Mutations in a minibinder against a Micrococcales PPC domain-containing protein

The binder covered a surface formed by a proline-rich loop, neighbouring strands and a second loop near the target's C-terminus. This surface offered mostly nonpolar and aromatic side chains, with charged residues among them. All structures and binding effects described here are model predictions, and none is an experimental finding.

Target sequence: MQSSEVTTGRRVAVVLEPGDEVLASLTEACRAHGIRQGFVPVFSGAFRTARFIAADVPVADQEPPLPHEVTVTYTEGIGSGTILWDADTATPTPHLHLAVGVKNAAAAGFAGHVLSAETHYTVEVLVEEVVAPALLRVPDPRAYGIPTMRFGAA

Starting binder sequence: SDDEDDGLSEEDRRSVEKAIRKLMRKYMMKSKSAEELAENIIRDLRDYLRDNGLSRAFDYQAKEVEKYAKLWVEFKKTS

Modelled complex:
Amino acid sequence: MQSSEVTTGRRVAVVLEPGDEVLASLTEACRAHGIRQGFVPVFSGAFRTARFIAADVPVADQEPPLPHEVTVTYTEGIGSGTILWDADTATPTPHLHLAVGVKNAAAAGFAGHVLSAETHYTVEVLVEEVVAPALLRVPDPRAYGIPTMRFGAA
Amino acid sequence: SDDEDDGLSEEDRRSVEKAIRKLMRKYMMKSKSAEELAENIIRDLRDYLRDNGLSRAFDYQAKEVEKYAKLWVEFKKTS
Repeated sequence: MQSSEVTTGRRVAVVLEPGDEVLASLTEACRAHGIRQGFVPVFSGAFRTARFIAADVPVADQEPPLPHEVTVTYTEGIGSGTILWDADTATPTPHLHLAVGVKNAAAAGFAGHVLSAETHYTVEVLVEEVVAPALLRVPDPRAYGIPTMRFGAA
Repeated sequence: SDDEDDGLSEEDRRSVEKAIRKLMRKYMMKSKSAEELAENIIRDLRDYLRDNGLSRAFDYQAKEVEKYAKLWVEFKKTS
């Protein structure tokens, strides 16, 4: 376990319109406000599509599963995540998890890591900037090279 | 195809998928793009299938590897 006290900065509300893709829209909003890193404490709304990462078999710690995706349509839900600076692309990079209910399937639930999501009616987001320390996106061998958060020098 | 028929028994399919997982692990931190990752895996997969008498599954499994590589890179990019 690792932890660090953070100094927060601005809080920005973002409203996504029909057709806006959630991850790209958050990157754009962060650029427009000069936010490099932080958290997304909450977002909620309606989604035309939501694409999640999934697996082909039961997951075990010793081997990564083969990646699959799940796409659900016309859902509503709530999520949260982080925004980390990707030094290679000079991009504030969202990492979002979402839980949704499928409207025409009695709100049957799907949840996980979001690959992409397209806004249906609206999606409303709170972004909370972290000014210090640096929140680094670092590939982690224990997570098979998936980037994880590390704390840099303030 | 929708029926996912690569011409393999269930036992052989499990063995091929296990081999692909090992190849993903071998190359996933060394490859800079989905295309490079897929190429590296498919090269070794071809040899694996030939050596095990499963060459008939190559075309199907190579397409699946391309999908896995794209998803893996997208998963990393959105993490």

Helix 1 of the 79-residue binder lay along the target's Gln62–Leu66 stretch and reached Pro141, Tyr144 and Gly145. Helix 3 met target Pro67, Ile53, Leu115 and Ile146, and the binder's C-terminus hydrogen-bonded to target His113 and Arg137. Each design was made from, and compared with, the best so far, called the incumbent.

1. M24L/F75Y ranked better than the starting binder. In helix 1, Met24 had only grazed target Leu66 and Pro67, whereas Leu24 packed against target Pro64, as binder Arg21 and Trp72 now did too. In helix 3, Tyr75 kept the phenylalanine's contacts with target Ile53, His113 and Ile146. Fuller nonpolar coverage of Pro64 may have helped, although neither mutation was tested alone. Both were carried forward.

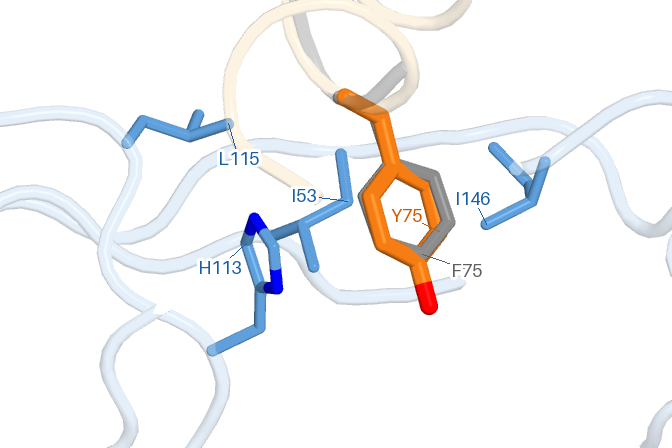
F75Y beside target Ile53, His113, Leu115 and Ile146, with the old side chain gray, the new one orange and target residues blue. In every panel, a dashed line is a polar contact in that particular model; a bond that most other predictions lack is treated as absent in the text.

2. E17D/S79E scored far below the incumbent. The shorter Asp17 hardly reached target Leu66, on which Glu17 had packed. Terminal Glu79 kept the serine's backbone hydrogen bond to target Arg137 and added contacts with His95, His113 and Ile146. However, binder Arg21 and Leu24 left target Pro64, and Met29 left Pro141, suggesting that looser helix 1 packing outweighed the additions.

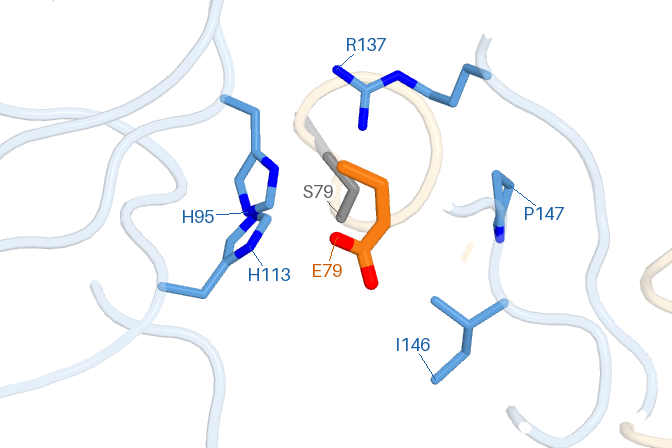
S79E with target His95, His113, Arg137, Ile146 and Pro147.

3. L24E/L71Y/K76Q ranked far worse, and no reliable complex was predicted. Leu24 had covered target Pro64, Leu71 had sat against target Ile53, Pro67, His68 and Glu69, and Lys76 had packed on target Gly145 and Ile146. A charge at the first site or a bulky ring at the second could have disrupted this packing.

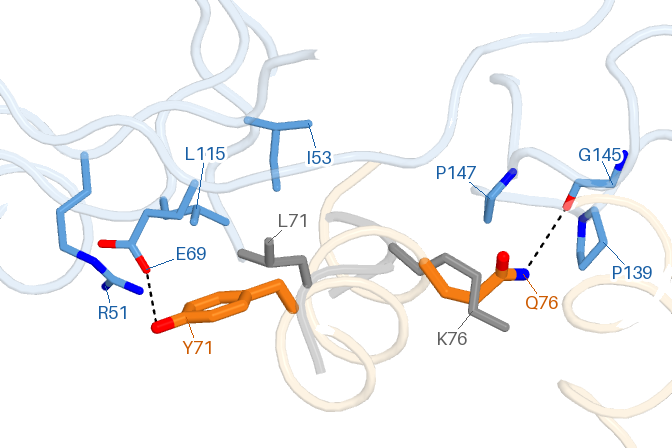
L71Y and K76Q near target Arg51, Ile53, Glu69, Leu115, Gly145 and Pro147.

4. With M29I/T78V, the modelled interaction became much weaker. Ile29 retained target Pro141 and Gly145 but lost the methionine's contact with Tyr144. Val78, similar in shape to threonine, still packed on target Leu23 and Leu115 but had no hydroxyl to hydrogen-bond with His113. Binder Lys77 also lost its backbone bond to target Arg137. Either mutation could have been responsible.

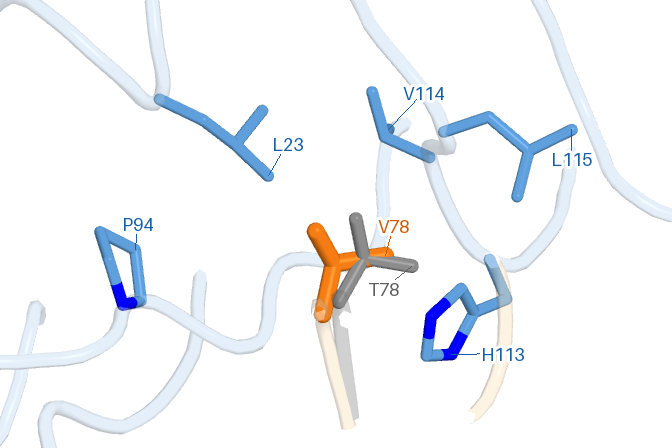
T78V among target Leu23, Pro94, His113, Val114 and Leu115.

5. K22G/L71F/Y75Q scored far below the incumbent and could not be placed confidently on the target. Lys22 had touched target Glu63, and glycine tends to destabilize helices. Leu71 and Tyr75 had shared target Ile53, so enlarging one while making the other polar and nonaromatic may have spoiled their joint fit.

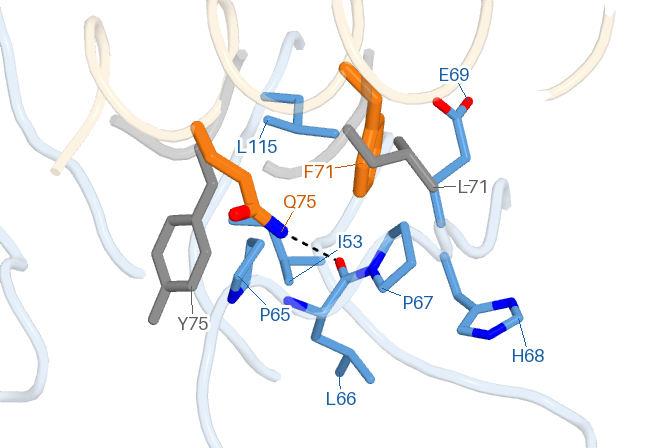
L71F and Y75Q near target Ile53, Pro67, His68, Glu69 and Leu115.

6. L24H/Y68P/L71W was predicted to bind far more weakly, with no dependable binding geometry. The three original side chains had covered target Pro64, Leu66 and Pro67. Proline, which cannot donate a backbone hydrogen bond, may have distorted helix 3, and tryptophan required much more room than leucine.

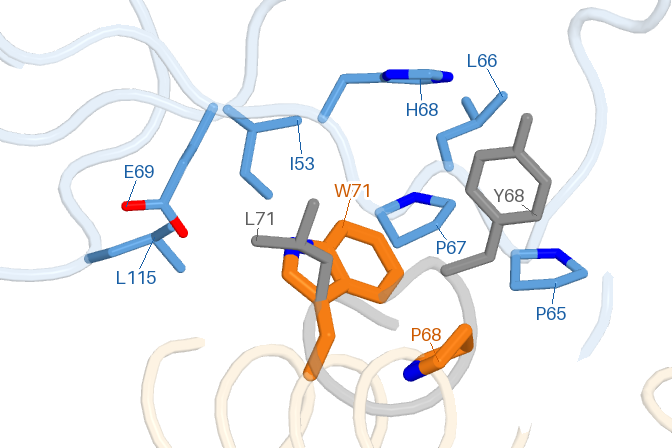
L71W and Y68P near target Ile53, Pro65, Leu66, Pro67, His68 and Glu69.

7. L71M/E74M ranked far worse, and its position on the target was uncertain. Methionine kept position 71 nonpolar but gave up leucine's branched shape. At position 74 it removed the charge that had formed a salt bridge with target Arg51. Hydrophobicity alone appeared insufficient for this pair of sites.

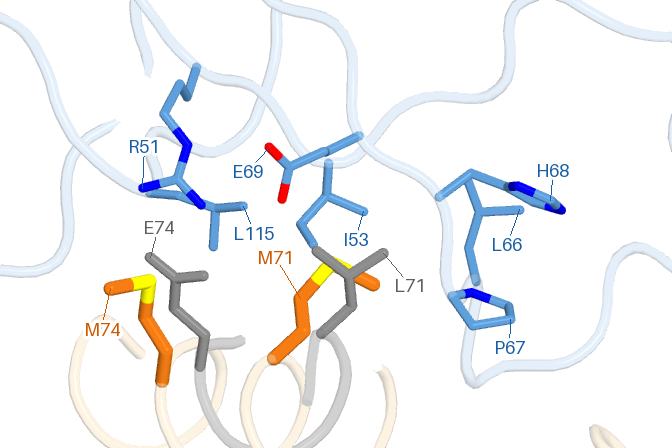
L71M and E74M near target Arg51, Ile53, Pro67, His68, Glu69 and Leu115.

8. R21K/K77E/T78N scored below the incumbent. Lys21 formed a salt bridge with target Asp56 but lost the arginine's packing on Pro64 and Pro65. Glu77 preserved the backbone bond to target Arg137. Asn78 kept the hydrogen bonds to target His113 and exchanged packing on Leu115 for a bond to its backbone. The new polar contacts apparently did not offset the lost packing.

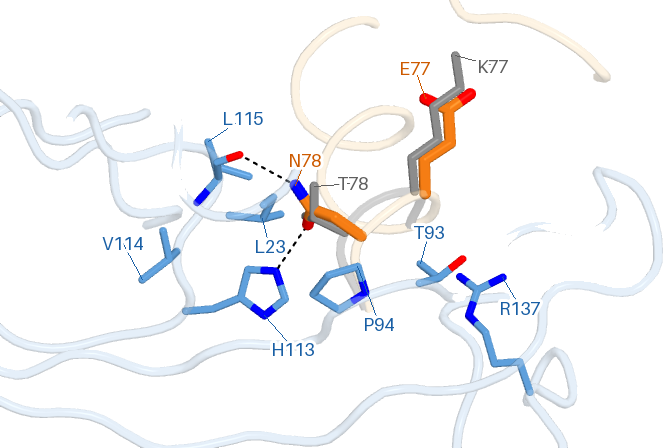
T78N and K77E with target Leu23, His113, Val114, Leu115 and Arg137.

9. A19Q/R25K/M28L scored above the incumbent. Position 19 made no stable target contact before or after, and Lys25 reproduced the arginine's packing on target Pro64 and hydrogen bond to the Gln62 backbone. Met28 had touched only target Tyr144, whereas Leu28 also reached Pro64, plausibly linking the two loops. Binder Arg21 traded packing on target Pro64 and Pro65 for a salt bridge with Glu63, and Lys76 gained a bond to the target's Tyr144 backbone. All three mutations were carried forward, their separate effects unknown.

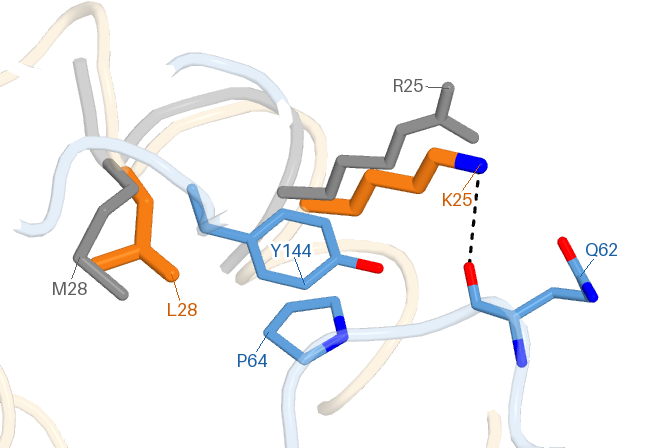
R25K and M28L with target Gln62, Pro64 and Tyr144.

10. For R21L/Y68F/E74L, predicted binding was much weaker than for the new incumbent. Leu21 and Leu74 still packed on target Leu66 and Leu115, respectively, but the salt bridges to Glu63 and Arg51 were gone. Phe68 kept the tyrosine's contacts with target Leu66 and Pro67, making the lost charge pairs the likelier cause.

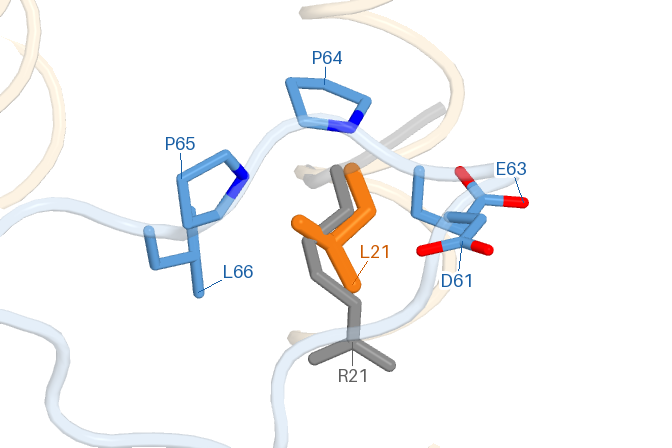
R21L beside target Asp61, Glu63, Pro64, Pro65 and Leu66.

11. E17Q/M29Q/Y68M ranked worse. Gln17 packed on target Leu66 as glutamate had. The polar Gln29 lost target Pro141, and Met68 held target Pro67 but not Leu66, which the aromatic ring had also covered. Reduced nonpolar contact at both loops was a plausible explanation.

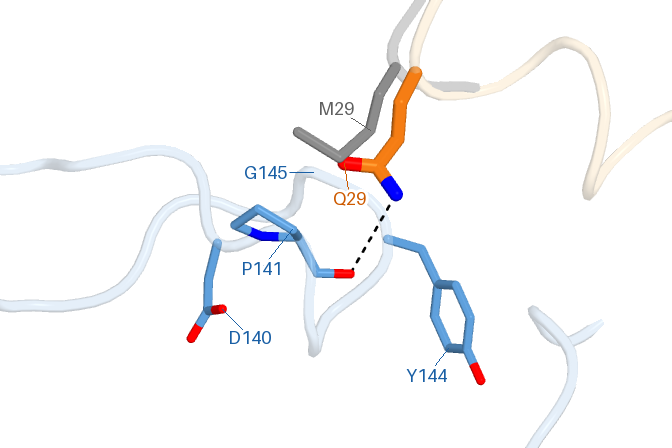
M29Q near target Asp140, Pro141, Tyr144 and Gly145.

12. R21K/W72Y/S79L fell far below the incumbent. Trp72 had spanned target Pro64, Pro65, Pro67, Tyr144 and Ile146 and hydrogen-bonded to the Pro65 backbone, while the smaller Tyr72 merely brushed Pro67. Lys21 lacked the salt bridge to target Glu63, which binder Lys25 took up as it left Gln62 and Pro64. Leu79 packed on target His113 and Pro147 but lost the bond to Arg137. Removing the indole cost the most contact, though its effect was not isolated.

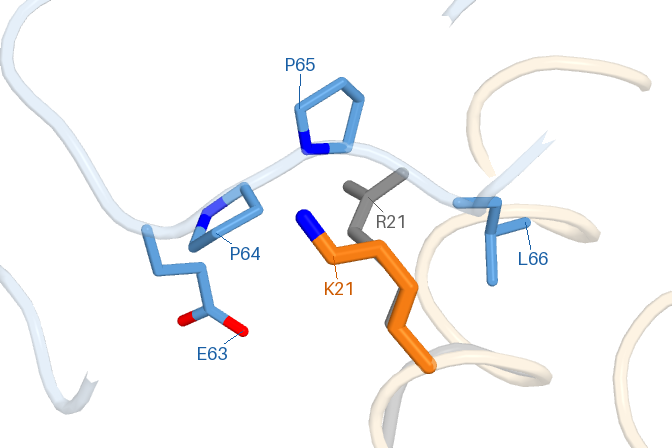
R21K with target Glu63, Pro64, Pro65 and Leu66, the old binder laid onto the new pose.

13. L71H/E74Q ranked far worse and yielded no trustworthy complex. Histidine brought a polar ring to a site where leucine had packed on target Ile53, Pro67 and His68. Glutamine kept glutamate's size but not its charge, so any relief from repulsion by nearby target Glu69 came at the cost of the Arg51 salt bridge.

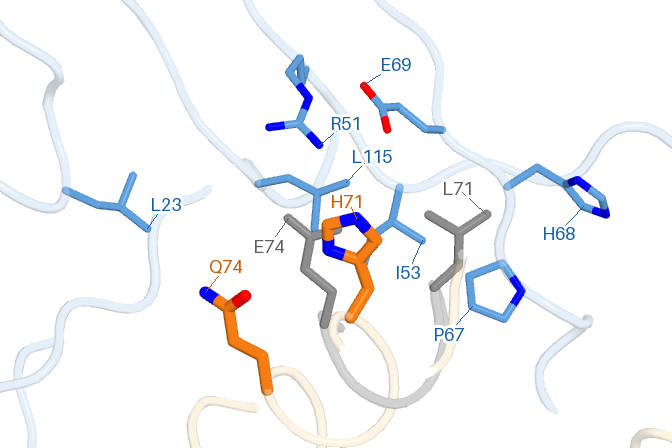
L71H and E74Q near target Arg51, Ile53, Pro67, His68, Glu69 and Leu115.

14. K25I/M29Q was predicted to bind more weakly. Ile25 still packed on target Pro64 but could not replace the lysine's hydrogen bond to the Gln62 backbone. Of the methionine's three target partners, Gln29 retained only Gly145. Binder Leu24 and Leu28 also left target Pro64, suggesting that helix 1 sat less snugly.

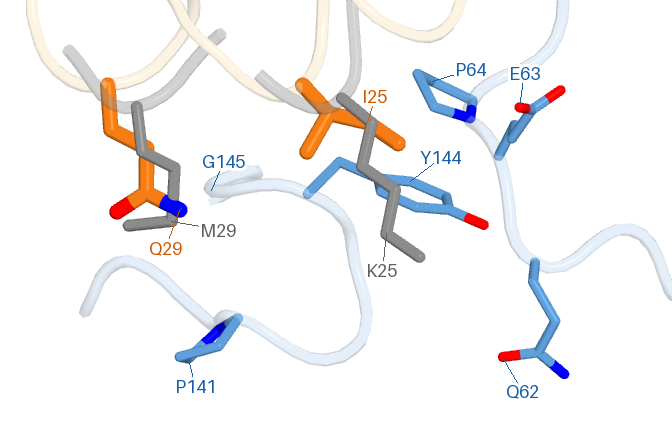
M29Q and K25I with target Gln62, Glu63, Pro64, Pro141, Tyr144 and Gly145.

15. R21H/L71V scored far below the incumbent. His21 gained packing on target Pro65 and a hydrogen bond to the Pro64 backbone but lost the Glu63 salt bridge. The shorter Val71 reached only target Pro67, giving up Ile53 and His68. Valine's poor helix propensity may have added to the loss.

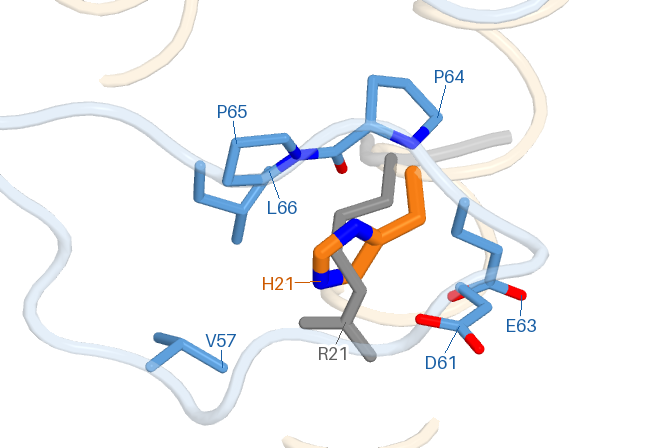
R21H beside target Asp61, Glu63, Pro64, Pro65 and Leu66.

16. E17Y/Y68Q/K77S weakened the modelled interaction. Tyr17 kept the contact with target Leu66, and Ser77 kept the backbone bond to target Arg137. Gln68, like Met68 earlier, touched target Pro67 but lost Leu66, consistent with a ring being needed to cover both.

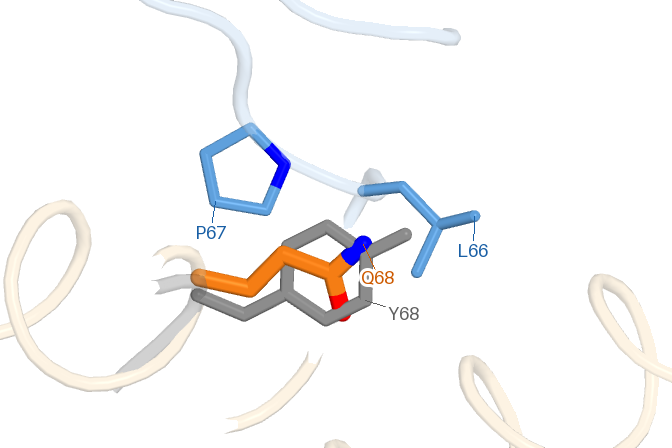
Y68Q with target Leu66 and Pro67.

17. K22A/M29F/E74N ranked far worse, with no confidently predicted arrangement. Lys22 had made only marginal contact with target Glu63. A rigid phenylalanine may have fitted poorly where the flexible Met29 had lain across target Pro141, Tyr144 and Gly145, and the neutral Asn74 could not form a salt bridge with target Arg51.

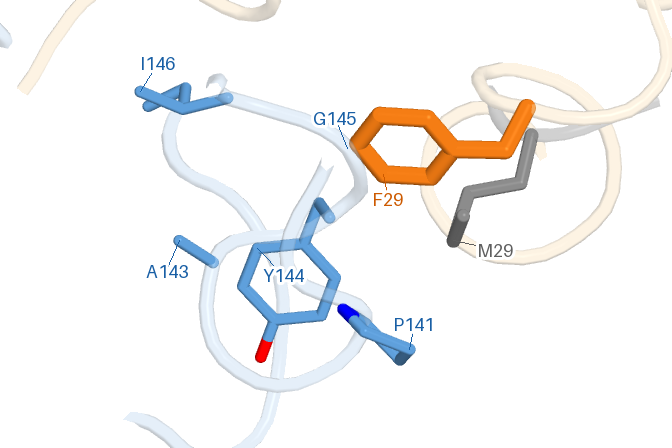
M29F near target Pro141, Ala143, Tyr144, Gly145 and Ile146, the variant laid onto the earlier design's pose.

Design 9 was the best overall. It carried A19Q/M24L/R25K/M28L/F75Y, ranked far better than the starting binder and had a confidently predicted interface.

Final binder sequence: SDDEDDGLSEEDRRSVEKQIRKLLKKYLMKSKSAEELAENIIRDLRDYLRDNGLSRAFDYQAKEVEKYAKLWVEYKKTS

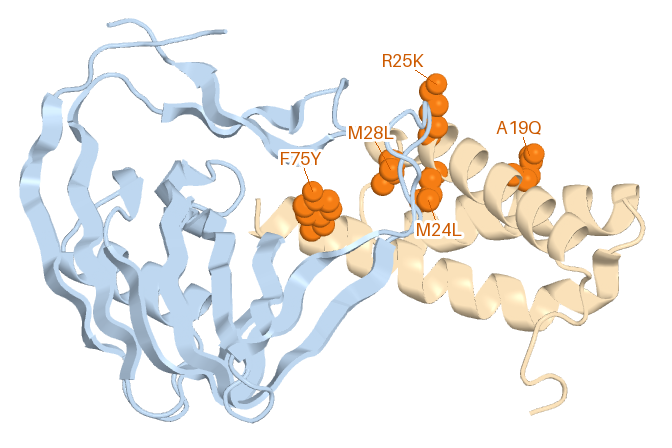
The final complex, with the target pale blue, the binder pale orange and side chains that differ from the start as orange spheres.

Because mutations were always tested together, the preferences at single positions are inferences. On helix 1, the predictions favored leucines at 24 and 28 against target Pro64, and a flexible, nonpolar Met29 across target Pro141 and Tyr144. They also favored Arg21 beside target Glu63 and a long hydrogen-bond donor at 25 for the target's Gln62 backbone.

On helix 3, they favored an aromatic residue at 68 over target Leu66 and Pro67, Trp72 between the two target loops, and Leu71 with an aromatic residue at 75 against target Ile53. The favored polar anchors were Glu74 for target Arg51, Thr78 for target His113, and a C-terminal backbone within reach of target Arg137. Every design that replaced Leu71 or neutralized Glu74 ranked far worse. The predictions also argued against shrinking Trp72, enlarging Ser79, or accepting new polar contacts at the expense of packing on the proline-rich loop.